Q: How does an antibody grip a surface where charged side chains on helices sit among nonpolar patches, beside a loop rich in hydrogen-bonding groups? That is the problem posed by this site on a nucleotide pyrophosphohydrolase from Flavobacteriales.

The target sequence is: MDKKKILQLILEERQKQDEKWGEQNHNIYKWLAILGEEVGEVNKAVLEDNYKDVIDELVQIGAVTVAMIESLERNRK

The starting antibody Fv is: VH: QVQLQQWGAGLLKPSETLSLTCAVYGGSFKGYAFSWIRQPPGKGLEWIGEIFPFGVTFYNPSLKSRVTMSVDTSKNQFSLKVSSVTAADTAVYFCARVQTHGQAMDVWGKGTTVTVSS VL: QSVLTQPPSASGTPGQRVSISCSGSSSNIGRFNVWWYQQLPGTAPKLLIFNNNRRPSGVPDRFSGSKSGTSASLAISGLRSEDEADYYCAAQEYDGPYDVFGTGTKVTVL

A: It has to cover nonpolar surface while giving partners to the polar groups it takes out of water. All structures and binding outcomes here are computed, and would need testing by experiment. Binder residues carry H: or L: for the heavy or light chain, target residues have no prefix, and numbering is sequential along each chain. Each step is compared with the baseline, the best design so far.

Q: What does H:F52V/H:F54N do in CDR-H2?

A: Predicted binding is weaker, so the start remains the baseline. H:Phe52 lies against Ala33 and Ile34, while H:Phe54 covers Glu37, Gly40 and Glu41 and hydrogen-bonds to Glu37 through its backbone. Valine and asparagine only graze this helix. The lost coverage is a likely cause, though its cost cannot be divided between the changes.

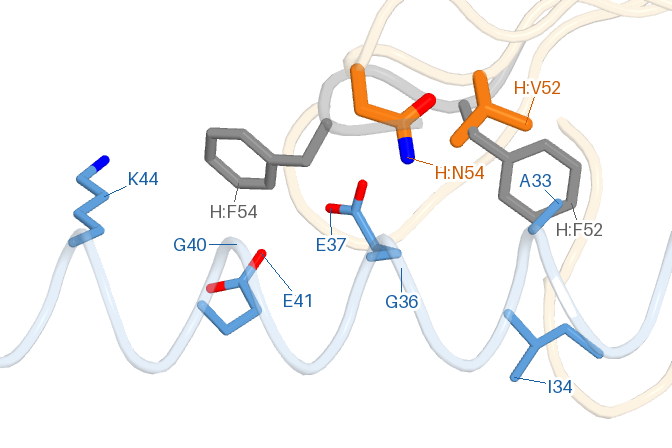
H:F52V/H:F54N near Ala33, Ile34, Glu37 and Glu41, with old side chains gray, new ones orange and target residues blue. Each close-up shows one of several predicted models, with close polar atoms joined by dashes; the discussion ignores those that don't recur across predictions.

Q: What about H:G31N/L:R31Y, in the first CDR of each chain?

A: The modelled interface is about as good as before, and neither change is kept. H:Asn31 makes the same backbone hydrogen bond to Glu41 as glycine, which needs no side chain. L:Tyr31 rests against Asn75, where arginine bonds to the backbone. Small gains elsewhere bring no net benefit.

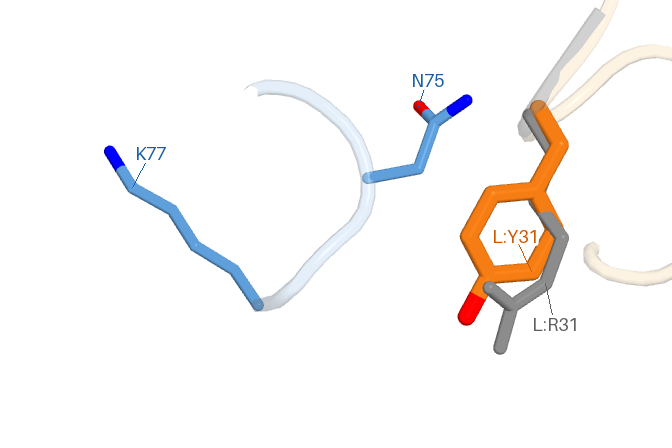
L:R31Y beside Asn75 and Lys77.

Q: How does H:F54R/H:V56W fare?

A: It is predicted to bind better and becomes the baseline. H:Arg54 preserves the contacts with Glu37 and Gly40, and adds a salt bridge to Glu41 and a hydrogen bond to the Gly40 backbone. Arginine plausibly suits this acidic stretch because its long stem can lie along the helix while its tip supplies positive charge. H:Trp56 spreads over Tyr29, Leu32 and Ala33, where valine hardly reaches Ala33. Either change could account for the gain.

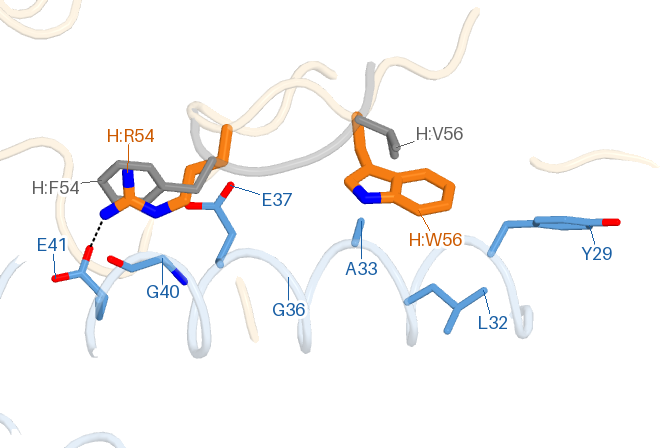
H:F54R/H:V56W with Tyr29, Leu32, Ala33, Glu37, Gly40 and Glu41.

Q: From there, what happens with H:W56F/L:R31N?

A: The modelled interface deteriorates, and the baseline stays. H:Phe56 touches Ala33 and Gly36 but gives up Tyr29 and Leu32. L:Asn31 engages Asn75 more closely than arginine does in this baseline, yet elsewhere H:Phe52 loses Ile34 and L:Phe50 loses Trp21. Those nonpolar losses may outweigh the new contacts.

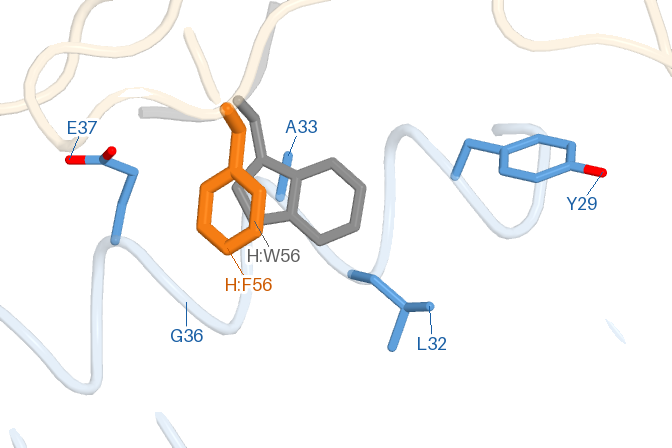
H:W56F near Tyr29, Leu32, Ala33 and Gly36.

Q: And L:G96P alone, in CDR-L3?

A: Predicted binding is essentially unchanged, so glycine stays. Neither residue makes a lasting contact with the target. Proline restricts the backbone far more than glycine, and the loop appears to tolerate that without profiting.

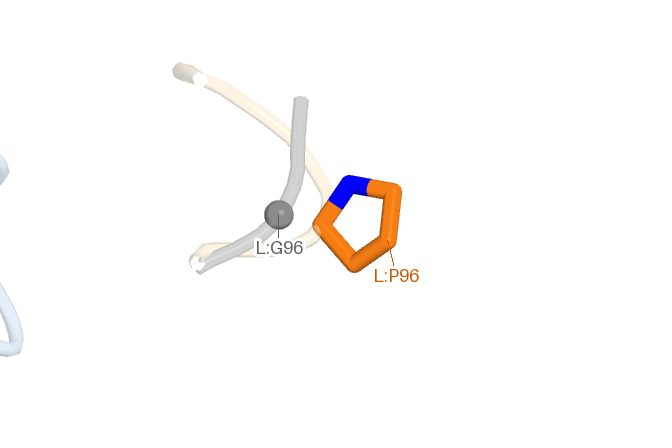
L:G96P, with no target residue close enough to be drawn.

Q: What comes of H:P53N/L:P97F?

A: This pair is predicted to destabilize the complex greatly and is dropped. H:Asn53 trades proline's packing against Glu37 for a backbone hydrogen bond, and L:Phe97 meets Asn27 and Tyr29 just as proline does. Nearby, the bonds from H:Arg54 to Gly40 and from L:Glu93 to Asn27 disappear. Removing the prolines may disturb the loops' shapes, but the contacts alone do not explain so large a loss.

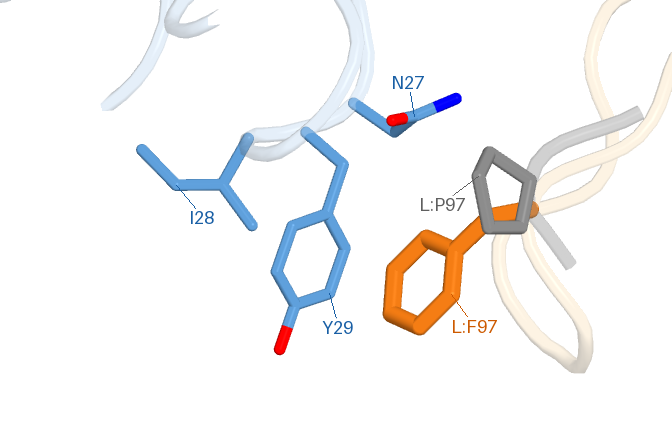
L:P97F beside Asn27, Ile28 and Tyr29.

Q: What is the effect of H:T100V/L:D99E?

A: It is predicted to bind about equally well, and the baseline holds. Valine resembles threonine in shape and touches the same Ile34 and Glu37, suggesting that the hydroxyl is dispensable. L:Glu99 is longer than aspartate but preserves the salt bridge to Lys30.

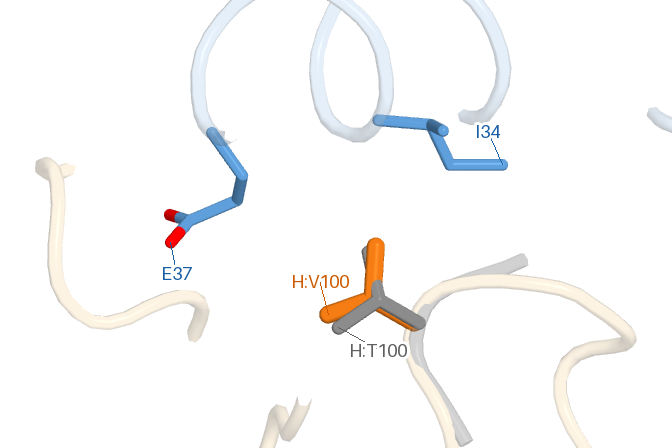
H:T100V next to Ile34 and Glu37.

Q: How about H:G102Y/L:P97N?

A: The modelled interface holds level, so neither is carried forward. H:Tyr102 leans against Trp21, which glycine only brushes, and L:Asn97 retains the contacts with Asn27 and Tyr29. Meanwhile L:Glu93 loses its backbone bond to Asn27, and L:Arg31 comes near the similarly charged Lys77. Gains and losses may cancel.

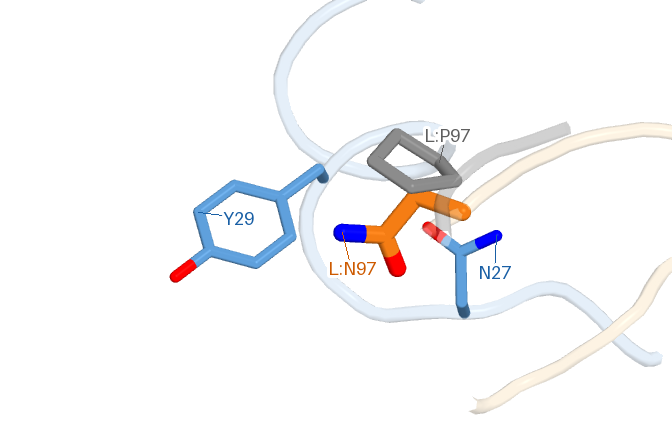
L:P97N with Asn27 and Tyr29.

Q: Where does H:H101F/L:Y94H lead?

A: Predicted binding stays about the same, as does the baseline. H:Phe101 keeps the Trp21 contact and the backbone bond to His26, and also reaches Gln17, Gln24, Trp31, Val64 and Ala67. However, it gives up Ile34 and cannot make histidine's hydrogen bond to Glu38. L:His94 loses tyrosine's backbone bond to Asn27. Wider contact need not help when polar interactions are surrendered for it.

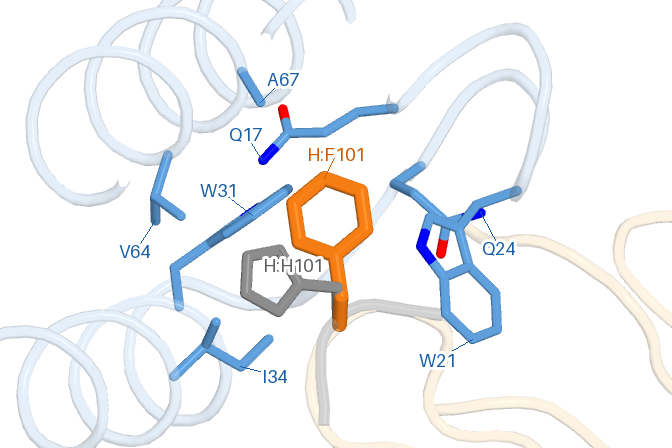
H:H101F among Gln17, Trp21, Gln24, Trp31, Val64 and Ala67.

Q: What do the larger side chains of H:P53R/H:T100W do?

A: They leave the predicted stability of the complex much as it is, and are not kept. H:Arg53 forms salt bridges with Glu37 and Glu41, while H:Trp100 retains Ile34 and Glu37 and bonds to His26 through its backbone. Its neighbour H:His101 loses its own bonds to His26 and Glu38, which may offset the new charge pairing.

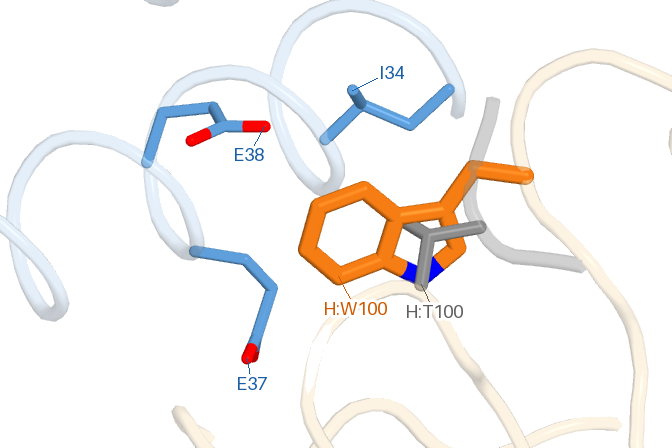
H:T100W near Ile34, Glu37 and Glu38.

Q: And the tyrosines of H:T100Y/L:N51Y?

A: Predicted binding is again comparable, with no new baseline. H:Tyr100 gains a hydrogen bond to Glu38 as H:His101 loses its own. L:Tyr51 lies along Trp21 through Gln24, replacing asparagine's bonds to the Trp21 and Glu23 backbone. Both look like exchanges of one interaction for another.

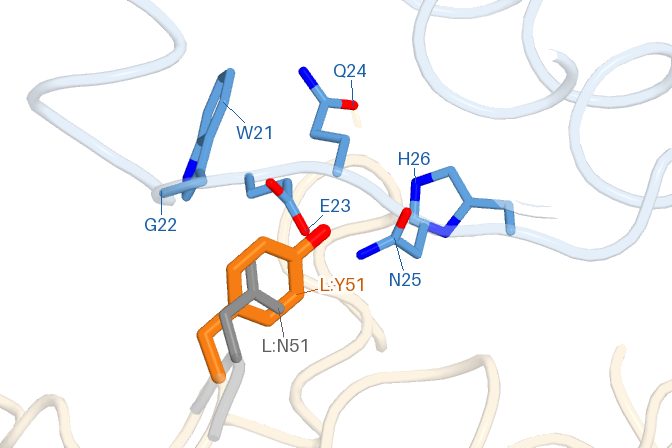
L:N51Y alongside Trp21, Gly22, Glu23 and Gln24.

Q: What happens with H:F52W/L:F32Y?

A: It is predicted to bind far worse and is set aside. H:Trp52 still meets Ala33, Ile34 and Glu37 but loses Lys30, and L:Tyr32 covers Asn25, His26 and Asn27 as phenylalanine does. Elsewhere H:Trp56 leaves Tyr29 and L:Tyr94 loses its bond to Asn27. The added bulk may displace neighbours, although these modest shifts do not account well for the size of the drop.

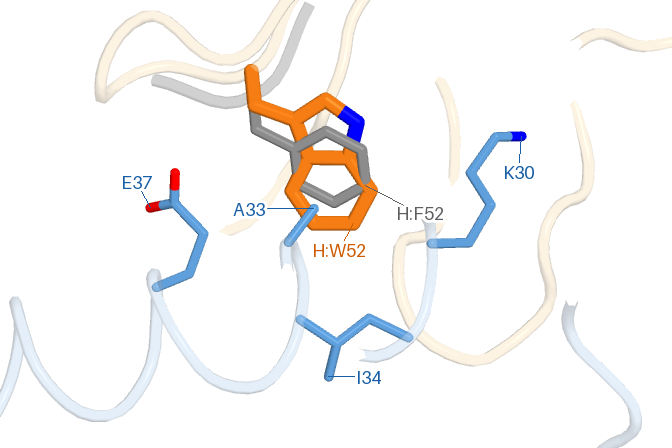
H:F52W with Lys30, Ala33, Ile34 and Glu37.

Q: How does the light-chain pair L:N51D/L:Q92Y turn out?

A: Predicted binding weakens, so both are discarded. L:Asp51 merely touches Gly22, losing the bonds to the Trp21 and Glu23 backbone, plausibly because aspartate lacks asparagine's hydrogen-bond donor. L:Tyr92 keeps a bond to His26 and reaches Lys30, but loses glutamine's bond to the Asn27 backbone. Each change removes an amide that engages the target loop.

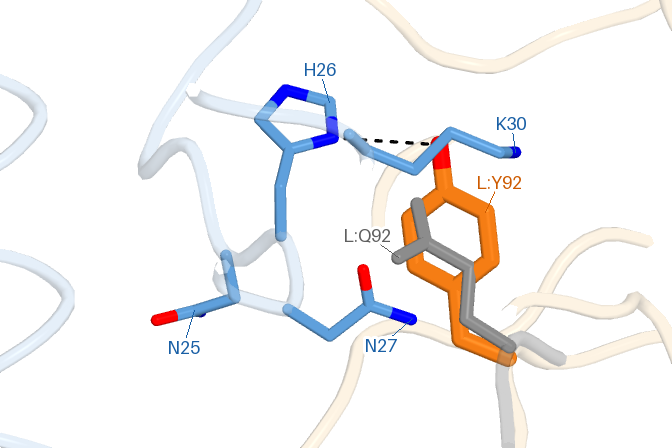
L:Q92Y near Asn25, His26, Asn27 and Lys30.

Q: What about H:F52V/H:T100M?

A: This step is predicted to destabilize the complex, and the baseline stands. H:Val52 keeps only Glu37, giving up phenylalanine's contacts with Lys30, Ala33 and Ile34. H:Met100 adds Ala33 to the contacts threonine makes, apparently without compensating. Both steps containing H:Val52 lose ground, which suggests that the ring matters, though neither isolates it.

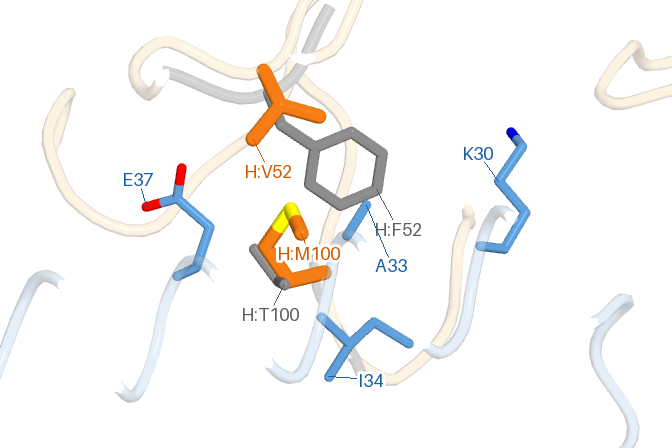
H:F52V/H:T100M beside Lys30, Ala33, Ile34 and Glu37.

Q: What does H:H101F/L:Y94N give?

A: The modelled interface is neither better nor worse overall, and the pair is not adopted. H:Phe101 again reaches toward Trp31, Val64 and Ala67 at the expense of the Glu38 bond. L:Asn94 only skims Asn27, and L:Glu93 loses its bond there too. Since L:Tyr94 is replaced both times, the effect of H:Phe101 alone remains unknown.

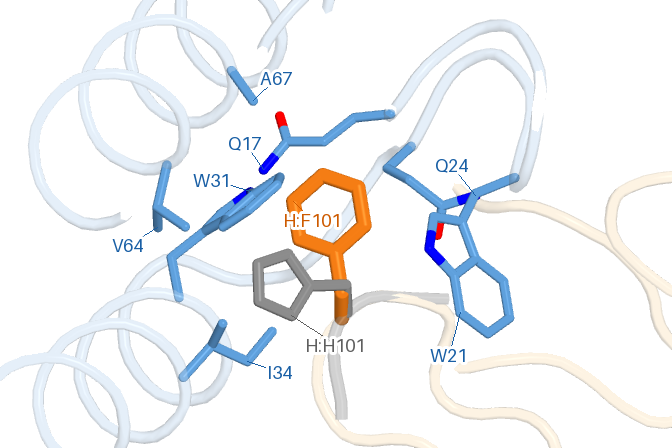
H:H101F with Trp21, Trp31, Ile34, Val64 and Ala67.

Q: And H:W56V/L:F32M?

A: The modelled interface improves, making this the baseline. H:Val56, the starting residue, touches only Ala33, so tryptophan's broader coverage is not essential. L:Met32 keeps Asn25 and His26 but releases Asn27. L:Gln92 gains a hydrogen bond to Asn27, L:Tyr94 switches its bonding from Asn27 to the Asn75 backbone, and L:Arg54 bonds to the Asp18 backbone. Flexible methionine may let its neighbours settle, but the credit belongs to the pair.

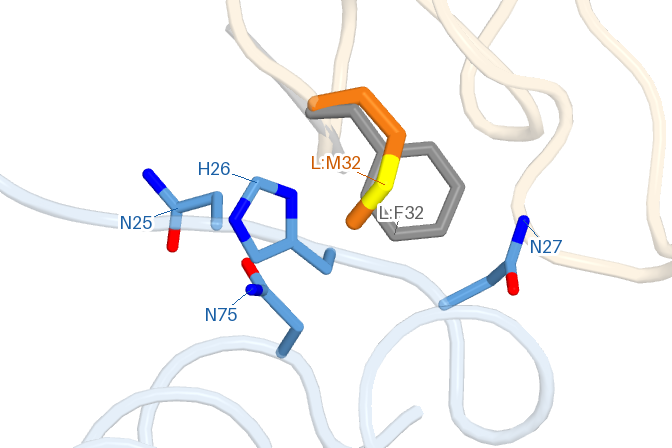
L:F32M near Asn25, His26, Asn27 and Asn75.

Q: What does H:G102T do by itself in CDR-H3?

A: Predicted binding is stronger, and the change joins the baseline. Threonine sits against Trp21, where glycine makes only glancing contact. Covering more of that ring is the likely benefit, even though H:His101 loses its Glu38 bond. Tyrosine also reaches Trp21 without a net gain, so either a compact side chain fits better or the accompanying L:P97N masks a benefit.

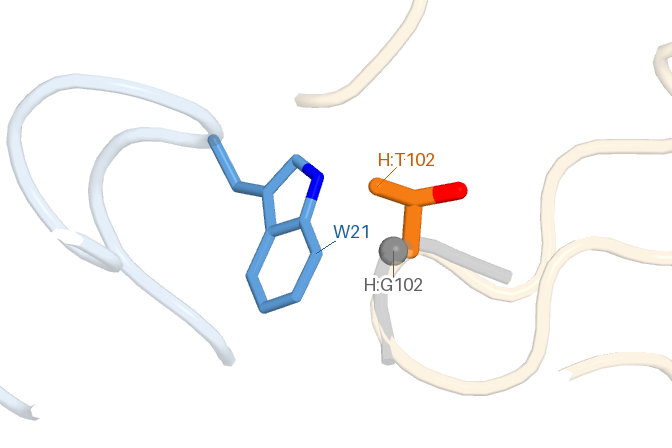
H:G102T next to Trp21.

Q: How does H:P53R/L:N33Q compare?

A: It is predicted to bind worse and is not retained. H:Arg53 pairs with Glu41 but also approaches the positive Lys44, and H:Arg54 loses its bond to the Glu37 backbone. The longer L:Gln33 bonds to the Asn25 backbone, replacing asparagine's bonds to the Glu23 backbone and the Asn25 side chain. L:Arg31 also loses its bonds to Asn75. Repulsion, altered loop geometry or both could be responsible.

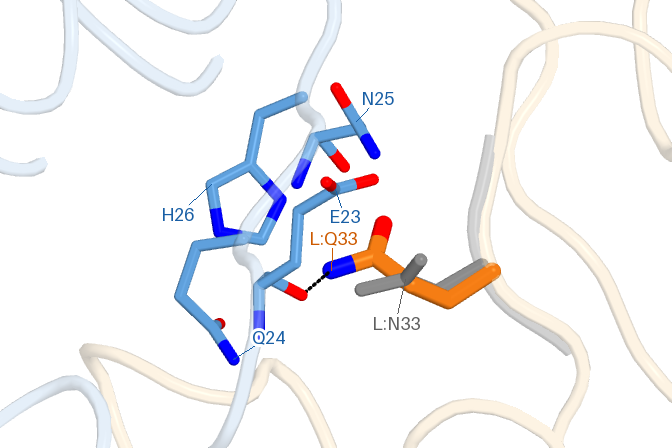
L:N33Q beside Glu23, Gln24, Asn25 and His26.

Q: Which design is best overall?

A: It is the one carrying H:F54R/H:G102T/L:F32M, with H:Val56 as at the start. It is predicted to bind far better than the starting design, and its interface is modelled with confidence.

Its sequence is: VH: QVQLQQWGAGLLKPSETLSLTCAVYGGSFKGYAFSWIRQPPGKGLEWIGEIFPRGVTFYNPSLKSRVTMSVDTSKNQFSLKVSSVTAADTAVYFCARVQTHTQAMDVWGKGTTVTVSS VL: QSVLTQPPSASGTPGQRVSISCSGSSSNIGRMNVWWYQQLPGTAPKLLIFNNNRRPSGVPDRFSGSKSGTSASLAISGLRSEDEADYYCAAQEYDGPYDVFGTGTKVTVL

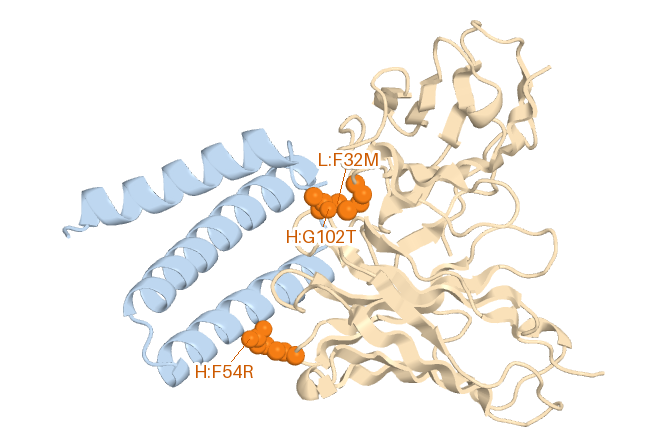
The whole final complex, with the target pale blue, the binder pale orange and side chains that differ from the start as orange spheres.

Q: So what does this target want from a binder?

A: Along the helix, the predictions favor a long positive side chain, H:Arg54, facing Glu37 and Glu41, with the rings of H:Phe52 and H:Phe58 around Ala33. Lys30 takes acidic partners, H:Glu50 and L:Asp99. Trp21 is covered by H:His101, L:Phe50 and their neighbours, including the compact H:Thr102, the only change whose predicted benefit is isolated. Along the loop through Asn27, the models favor the amides of L:Asn33, L:Asn51 and L:Gln92 beside a flexible, nonpolar L:Met32.

The warnings all come from paired changes, so they are less certain. The predictions argue against shrinking H:Phe52, enlarging it together with L:Phe32, replacing H:Pro53 and L:Pro97 at once, or disturbing the light-chain amides. Extra bulk in place of H:Thr100 brings no evident gain. Overall, they favor added contact that preserves the hydrogen-bond network along the target loop.